Shaping an antibody against a bacterial glutaredoxin domain-containing protein

The surface this antibody Fv covered, on a bacterial glutaredoxin domain-containing protein, was a helix and its neighbouring loops, where greasy side chains lay among polar and charged ones. Nothing here was measured: every structure and every effect on binding is a prediction.

Target sequence: MEKPNIIAYMKPSCGWSNGVRAVMQKYDLPFEDRDIINDPSQRQEMIQKTGQMLQPCVEVNGNMLADVSGEEVEAYLLANSLVGNTDREAGAPTNQPCENEMSESEISFR

Starting antibody: VH: QVQLVQSGAEVKKPGASVKVSCKASGYTFTKYFMHWVRQAPGQGLEWMGYIKAENDNTKYNEKFKGKATMTSDTSASTAYMELSSLRSDDTAVYYCARDDDTSTALRYWGQGTTVTVSS VL: DIVMTQSPSTLSASVGDRVTITCKASQSVYIYFAWYQQKPGKAPKLLISDATKLQSGVPSRFSGSGSGTEFTLTISSLQPDDFATYFCQQYLDLPFTFGQGTKLEIK

A model of the two together, with the target as the first chain:
């Protein structure tokens, strides 16, 4: 199975971003990890390509998944047969927000 | 040259609504975000939200969700903000502003629209 | 929400003075930070973006410094045109937030 081409626009350390990294590790997927904190040009690139400012944004074979969790990326990969089933586990939660985004009025509802 | 021209001042009664316009020129309207910022009399600045006309993607400051509705008309290069169920504390100057080319700082500003809500 | 706290709230100074205005963020905003100048009855004017990047047409006596949680606007030699209110702003995370303002007045 050929591995997809993946570009991820993410924070260096954040629950949402680490969840995406955990999915990449689970399926042994190479990806470009574009740092939207320490590289302002990558932040602007994400914003221009997605028309919005939230992260993570993950491009899979040219298809942009804007404002997605690791869980959502994994579902997309499986649904599109881009990865096979595996016994490996994600090394971090795939659906938790960044700590700075978990203050007050964070998502309690579905 | 980039220019943002807003509609004129409005005087409204409580319970009414108002729609402020912001006509843009000098750039490709769909390529940038249009932000709305309010300033109550003698007060600081509050970010209300943005719209990107290309995809009508909007984000609201939670404080103004349900109060403000942001729309755009790409053929007229015009952004709109409607305020509903006006109260006296909605009295403010409302600015439209466009983001910078290389950051999301607010580089270009409209002249402001004063909305006065009097009982 | 990231709270931006400016100090001082009001600053009295004379033409020729070196003045500094500070802004503290309640959490790190890295460099995603701007300074604005506003004169009565007019829209704000962007002075500095990305903490230190002086905008075109802004006099070189203005400079910005800092990163993370603490930022400073400096005017090296105050001119009559500089008496205004100054606002800081973070644009790392939504909602974008402004400081409460610093009014720079003639002594």
């Amino acid at each position: 199975m050929e591995k997809p081409n993946i570009i991820a626009y993410m924070k260096p350390s954040c629950g949402w971003s680490n969840g995406v990294r955990a999915v990449m590790q689970k399926y042994d997927l190479p990806f470009e990890d574009r740092d939207i904190i320490n590289d302002p040009s990558q932040r602007q690139e994400m914003i221009q390509k997605t028309g919005q400012m939230l992260q993570p944004c993950v491009e899979v074979n040219g298809n942009m998944l804007a404002d997605v969790s690791g869980e959502e990326v994994e579902a997309y990969l499986l649904a599109n047969s881009l990865v096979g089933n595996t016994d490996r586990e994600a090394g971090a939660p795939t659906n938790q927000p960044c700590e700075n985004e978990m203050s007050e009025s964070e998502i309690s509802f579905r | 040259q980039v220019q943002l021209v807003q509609s004129g001042a409005e005087v409204k009664k409580p319970g009414a609504s108002v729609k402020v316009s912001c006509k843009a020129s000098g750039y490709t309207f769909t390529k940038y975000f249009m932000h709305w910022v309010r300033q109550a009399p003698g007060q600081g600045l509050e970010w209300m939200g943005y719209i990107k006309a290309e995809n009508d993607n909007t984000k609201y400051n939670e404080k103004f969700k349900g109060k403000a509705t942001m729309t755009s008309d790409t053929s007229a290069s015009t952004a709109y903000m409607e305020l509903s169920s006006l109260r006296s504390d909605d009295t403010a100057v409302y600015y439209c502003a466009r983001d910078d080319d290389t950051s999301t700082a607010l580089r270009y500003w409209g002249q402001g629209t004063t909305v006065t809500v009097s009982s | 929400d990231i709270v931006m706290t400016q100090s001082p709230s009001t600053l009295s100074a004379s033409v020729g003075d070196r003045v500094t205005i500070t802004c503290k963020a309640s959490q790190s905003v890295y460099i995603y930070f701007a300074w604005y100048q506003q004169k009565p009855g007019k829209a704000p004017k962007l002075l500095i973006s990305d903490a230190t990047k002086l905008q075109s047409g802004v006099p070189s006596r203005f400079s910005g410094s800092g990163s993370g949680t603490e930022f400073t606007l400096t005017i090296s030699s105050l001119q009559p045109d500089d008496f205004a209110t100054y606002f800081c702003q973070q644009y790392l995370d939504l909602p974008f937030t402004f400081g409460q303002g610093t009014k720079l007045e003639i002594k």

Numbering is sequential along each chain, rather than by an antibody scheme. Each variant was made from, and compared with, the best design so far, called the reference.

The first variant combined heavy-chain F33R, D101T and T104V. Phe33 had rested against target Ile47, Gly51, Gln52 and Met53, and Asp101 had grazed target Gln44. Thr104 had hydrogen-bonded to target Arg43 and leaned on Met53. The variant was predicted to bind far worse. It had no reliable binding pose, and no single mutation could be blamed.

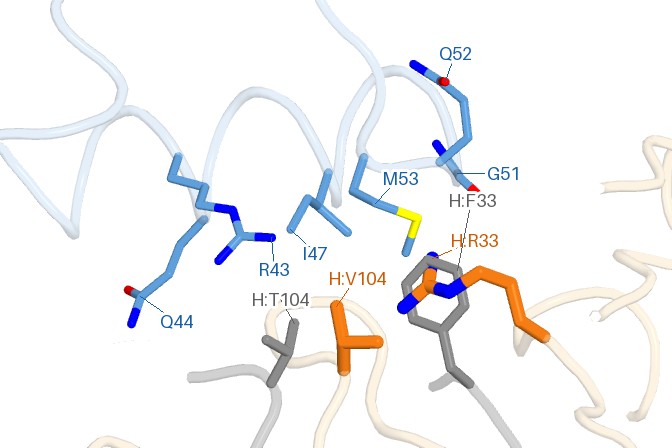
Heavy-chain F33R and T104V, with old side chains gray, new ones orange and target residues, including Arg43, Ile47 and Met53, blue. These views use one predicted model apiece and draw its polar contacts as dashes; only those that persist from model to model count as bonds in the text.

Heavy-chain S103L changed a CDR-H3 serine that brushed target Gln44. It was expected to hurt. The complex could not be modelled with confidence, but leucine may have been too bulky or greasy beside that polar residue.

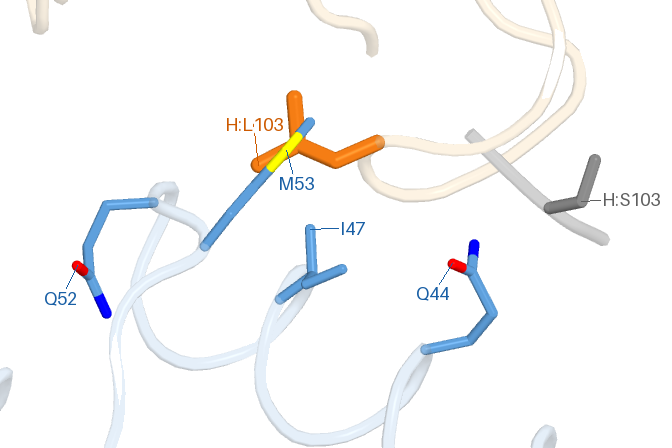
Heavy-chain S103L, overlaid on the reference pose near target Gln44 and Ile47.

Light-chain Y32D replaced a CDR-L1 tyrosine that hydrogen-bonded to the backbone of target Ile36 and Ile37 and lay against Ile37 and Arg43. The result was a large predicted loss, with no dependable pose. Aspartate might seem a good partner for arginine, but it probably could not replace the ring's reach and broad surface.

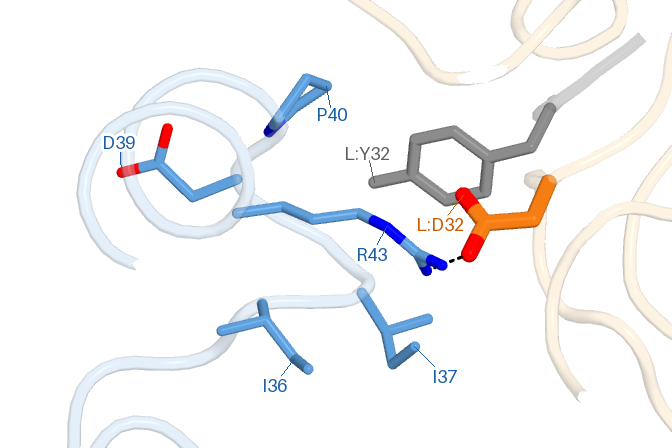
Light-chain Y32D beside target Ile36, Ile37 and Arg43.

Heavy-chain T104I changed only the threonine that engaged target Arg43 and Met53. It was predicted to impair binding. Isoleucine touched target Ile47 and Met53 but had no hydroxyl for Arg43. The light-chain Leu92 backbone bonded to that arginine, while light-chain Asp93 lost its links to target Lys11 and Asn100. Extra packing apparently did not repay the lost polar contacts.

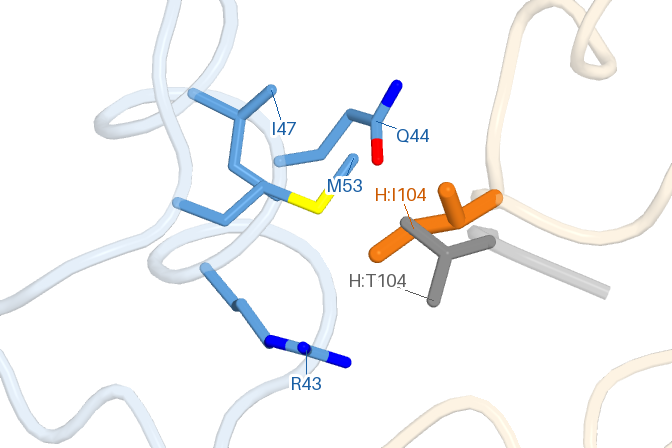
Heavy-chain T104I with target Arg43, Ile47 and Met53.

Heavy-chain T104G removed the same side chain from beside target Arg43 and Met53 altogether. This variant was predicted to bind worse, and its pose was uncertain. Glycine offers neither hydroxyl nor methyl, and may also have loosened the loop.

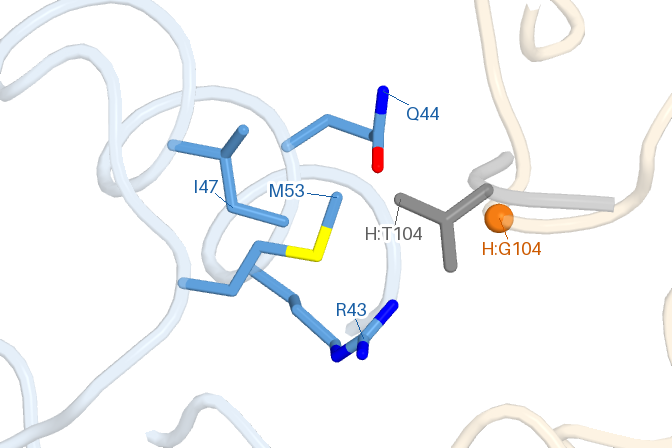
Heavy-chain T104G, overlaid on the reference pose near target Arg43 and Met53.

In CDR-H2, heavy-chain K52H replaced a lysine that only just reached target Gly51. It was predicted to improve binding and became the reference. Histidine settled against that glycine, and the heavy-chain Asp101 backbone gained a hydrogen bond to target Gln48. Glycine leaves its backbone exposed, which may suit a flat ring better than a flexible lysine.

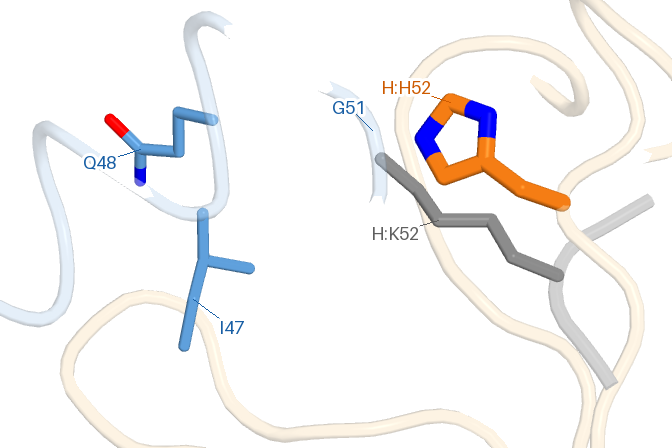
Heavy-chain K52H near target Gln48 and Gly51.

Next, heavy-chain H52N and T104W came with light-chain Y32W. On the target, the histidine had covered Gly51, the threonine Arg43 and Met53, and the tyrosine Ile36, Ile37, Pro40 and Arg43. A large predicted loss followed. No trustworthy pose emerged; two tryptophans may have crowded the interface, though the three effects could not be separated.

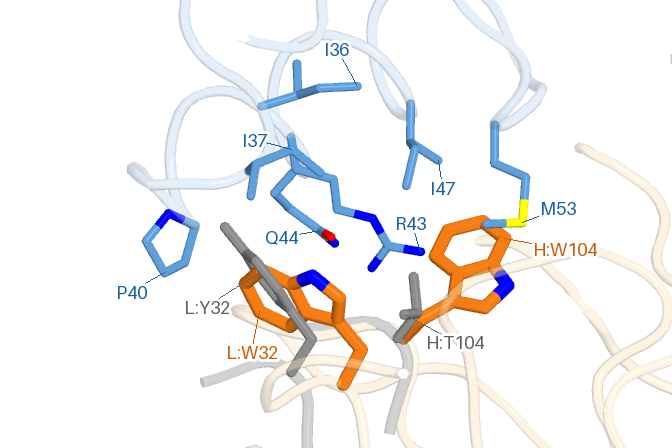
Light-chain Y32W and heavy-chain T104W with target Ile37, Arg43 and Met53.

Heavy-chain D99Q, T104V and L106M all fell in CDR-H3. Of the old residues, only Thr104 had steady target contacts, with Arg43 and Met53. The set was expected to hurt badly. Valine kept the methionine contact, the new glutamine skimmed target Gln44, and heavy-chain Met106 found no lasting partner. Valine has threonine's shape without its hydroxyl, so the lost hydrogen bond was one plausible cause, even though the light-chain Leu92 backbone picked up target Arg43.

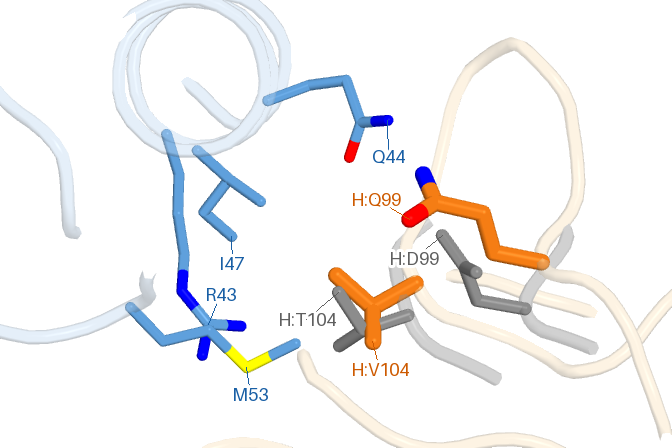
Heavy-chain T104V and D99Q near target Arg43, Gln44 and Met53.

Heavy-chain K59D reversed the charge of a residue in glancing contact with target Leu54. The variant was predicted to bind better and was carried forward. Aspartate touched that leucine just as lightly, while light-chain Leu94 gained contact with target Met53 and the heavy-chain Asp101 bond to target Gln48 disappeared. These contacts did not clearly explain the gain.

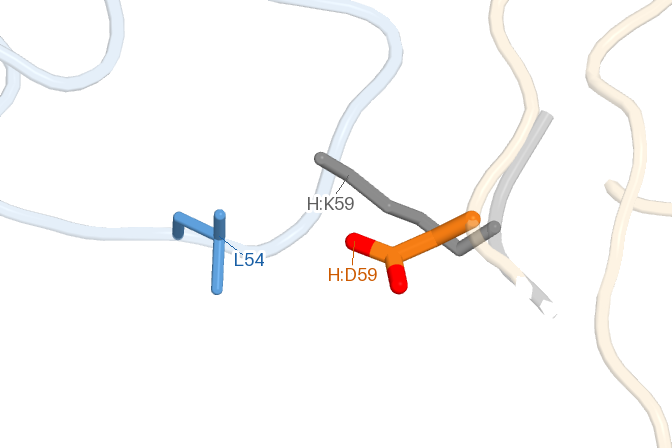
Heavy-chain K59D beside target Leu54.

Heavy-chain F33L and D100Q were then joined by light-chain L92G. The phenylalanine had spanned target Ile47 and Gly51 through Met53; the aspartate had grazed target Gln44, and the leucine target Ile37 and Arg43. Together they were predicted to impair binding severely. The antibody shifted, and heavy-chain Leu33 reached only target Ile47. New hydrogen bonds to target Gln44, Gln48 and Thr50 apparently could not offset those lost to the Gly51 and Met53 backbone.

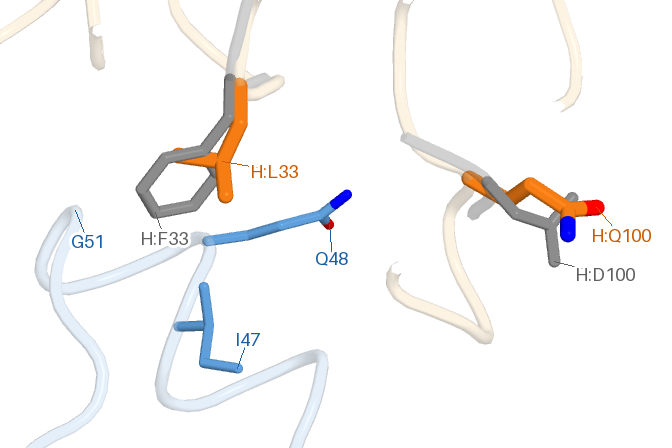
Heavy-chain F33L and D100Q, with the reference overlaid on the variant's pose near target Ile47, Gln48 and Gly51.

Another variant carried heavy-chain E54K, N55S and S103N. Glu54 had no stable contact, Asn55 had brushed target Thr50 and Gly51, and Ser103 target Gln44. This brought a predicted gain, and all three entered the reference. The new side chains hardly touched the target. However, heavy-chain Asn57 gained a hydrogen bond to the target Thr50 backbone, and light-chain Gln27 and Leu94 met target Asn100 and Leu54, respectively. The benefit may have been indirect, and no one mutation could be credited.

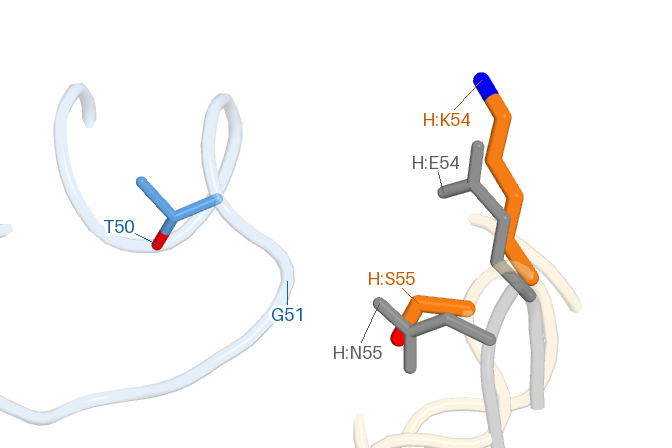
Heavy-chain N55S and E54K near target Thr50 and Gly51.

Heavy-chain Y50I replaced a tyrosine that both pressed against target Met53 and hydrogen-bonded to its backbone. The variant was predicted to bind much worse. Isoleucine kept the packing but could not make the bond, a likely reason for the loss. Light-chain Leu94 also let go of target Leu54.

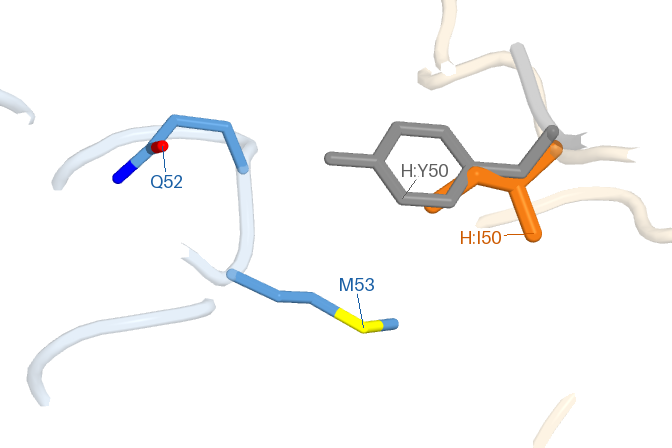
Heavy-chain Y50I with target Gln52 and Met53.

Light-chain Q27N shortened a glutamine lying against target Asn100. Predicted binding was essentially unchanged, so the reference kept glutamine. Asparagine made the same contact, suggesting that either amide could serve.

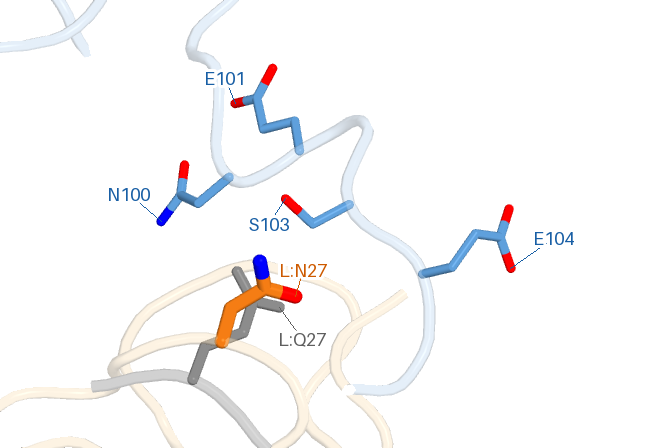
Light-chain Q27N near target Asn100 and Glu101.

In CDR-L3, light-chain D93S replaced the aspartate that formed a salt bridge with target Lys11. It was expected to hurt greatly. Serine held no steady contact, the pose moved, and light-chain Gln27 and Tyr32 lost their packing against target Asn100 and Ile37, respectively. The charge pair probably helped anchor the light chain.

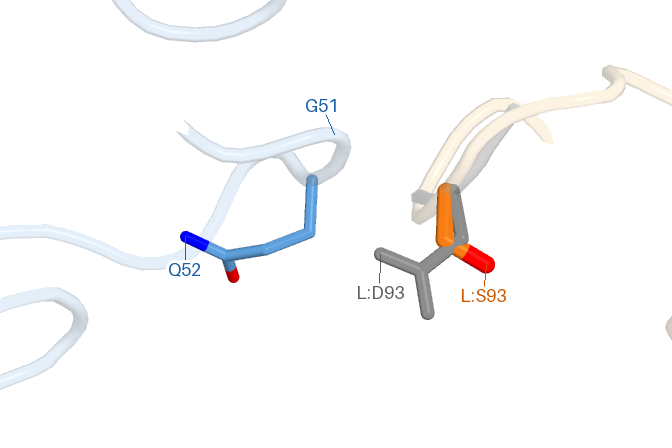
Light-chain D93S, with the reference overlaid on the variant's pose and target Gly51 and Gln52 drawn.

Heavy-chain F33Q put a polar chain in place of the ring covering target Ile47, Gly51, Gln52 and Met53. The predicted loss was large. Of those four, glutamine kept only Ile47. Heavy-chain Tyr50 lost hold of target Met53, and heavy-chain Thr104 lost its bond to target Arg43, although CDR-H3 gained bonds to target Gln44 and Gln48. The ring seemed to support its neighbours' contacts too.

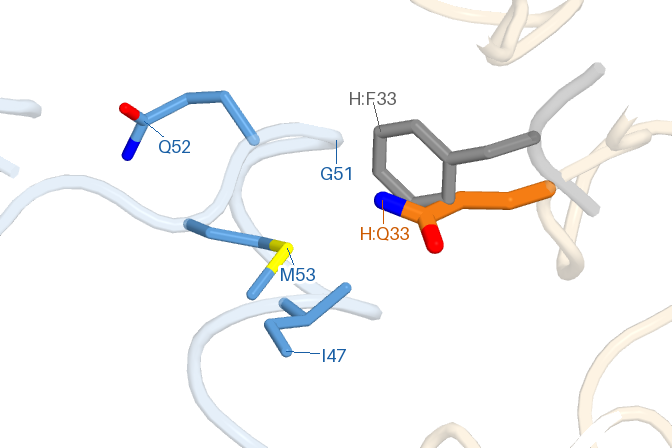
Heavy-chain F33Q among target Ile47, Gly51, Gln52 and Met53.

Heavy-chain Y50L returned to the tyrosine that held target Met53 by packing and a backbone hydrogen bond. It was predicted to impair binding sharply. Leucine, like isoleucine, preserved only the packing, and heavy-chain Asn57 lost its bond to target Thr50. A greasy contact alone appeared insufficient here.

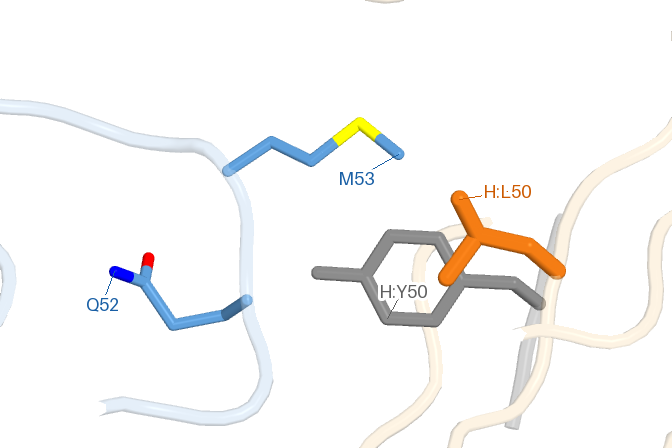
Heavy-chain Y50L with target Gln52 and Met53.

Heavy-chain F33S swapped the ring over target Ile47 and Gly51 through Met53 for a small hydroxyl-bearing side chain. This variant was predicted to bind far worse. Serine made no lasting contact, the antibody shifted, and hydrogen bonds to the target Thr50 and Met53 backbone vanished. It was probably too small to fill the ring's place.

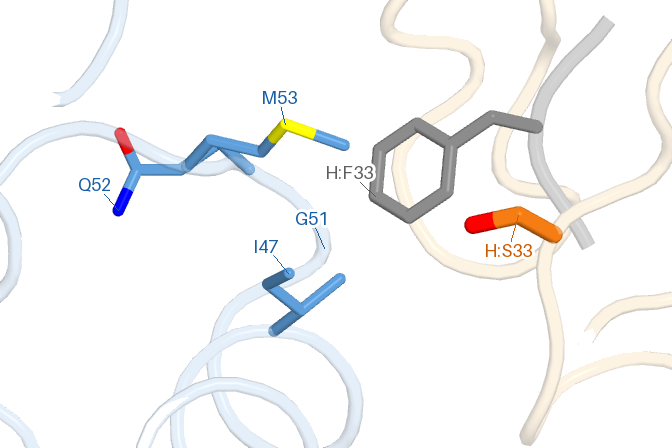
Heavy-chain F33S among target Ile47, Gly51, Gln52 and Met53.

Heavy-chain H52F, D59K and T104S changed the histidine on target Gly51, the aspartate near target Leu54, and the threonine at target Arg43 and Met53. The outcome was a large predicted loss. Phenylalanine still covered the glycine, and the restored lysine grazed target Leu54 and Asp67. Serine kept the arginine bond but lost the methionine, and heavy-chain Asn57 released target Thr50. Both the missing methyl and the reversal of K59D may have contributed.

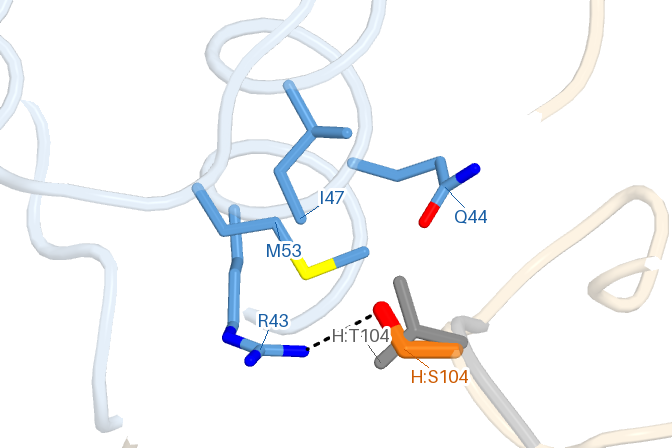
Heavy-chain T104S near target Arg43 and Met53.

The best design overall carried heavy-chain K52H, E54K, N55S, K59D and S103N, with the light chain unchanged. It was predicted to bind far better than the starting antibody, and its interface was modelled with confidence.

Final antibody: VH: QVQLVQSGAEVKKPGASVKVSCKASGYTFTKYFMHWVRQAPGQGLEWMGYIHAKSDNTDYNEKFKGKATMTSDTSASTAYMELSSLRSDDTAVYYCARDDDTNTALRYWGQGTTVTVSS VL: DIVMTQSPSTLSASVGDRVTITCKASQSVYIYFAWYQQKPGKAPKLLISDATKLQSGVPSRFSGSGSGTEFTLTISSLQPDDFATYFCQQYLDLPFTFGQGTKLEIK

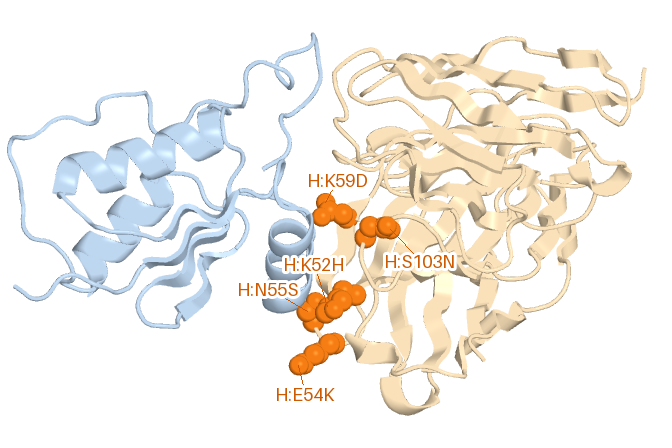
The final complex, with the target pale blue, the antibody pale orange and side chains that differ from the start as orange spheres.

The predictions favored surrounding target Met53 while hydrogen-bonding to the nearby backbone. That meant a broad aromatic ring at heavy-chain 33 and a tyrosine, with its hydroxyl, at heavy-chain 50, supported by heavy-chain Asn57 and light-chain Phe96. At heavy-chain 104 they favored threonine, which could engage both target Arg43 and Met53. Light-chain 32 called for tyrosine against target Ile36 and Ile37, and light-chain 93 for a negative charge facing target Lys11.

The predicted gains came from positions with little initial contact, mostly in CDR-H2, including histidine at heavy-chain 52 and aspartate at heavy-chain 59. The predictions argued against trading the central aromatics for non-aromatic side chains, removing the salt bridge, or giving up a hydrogen bond for greasy contact alone.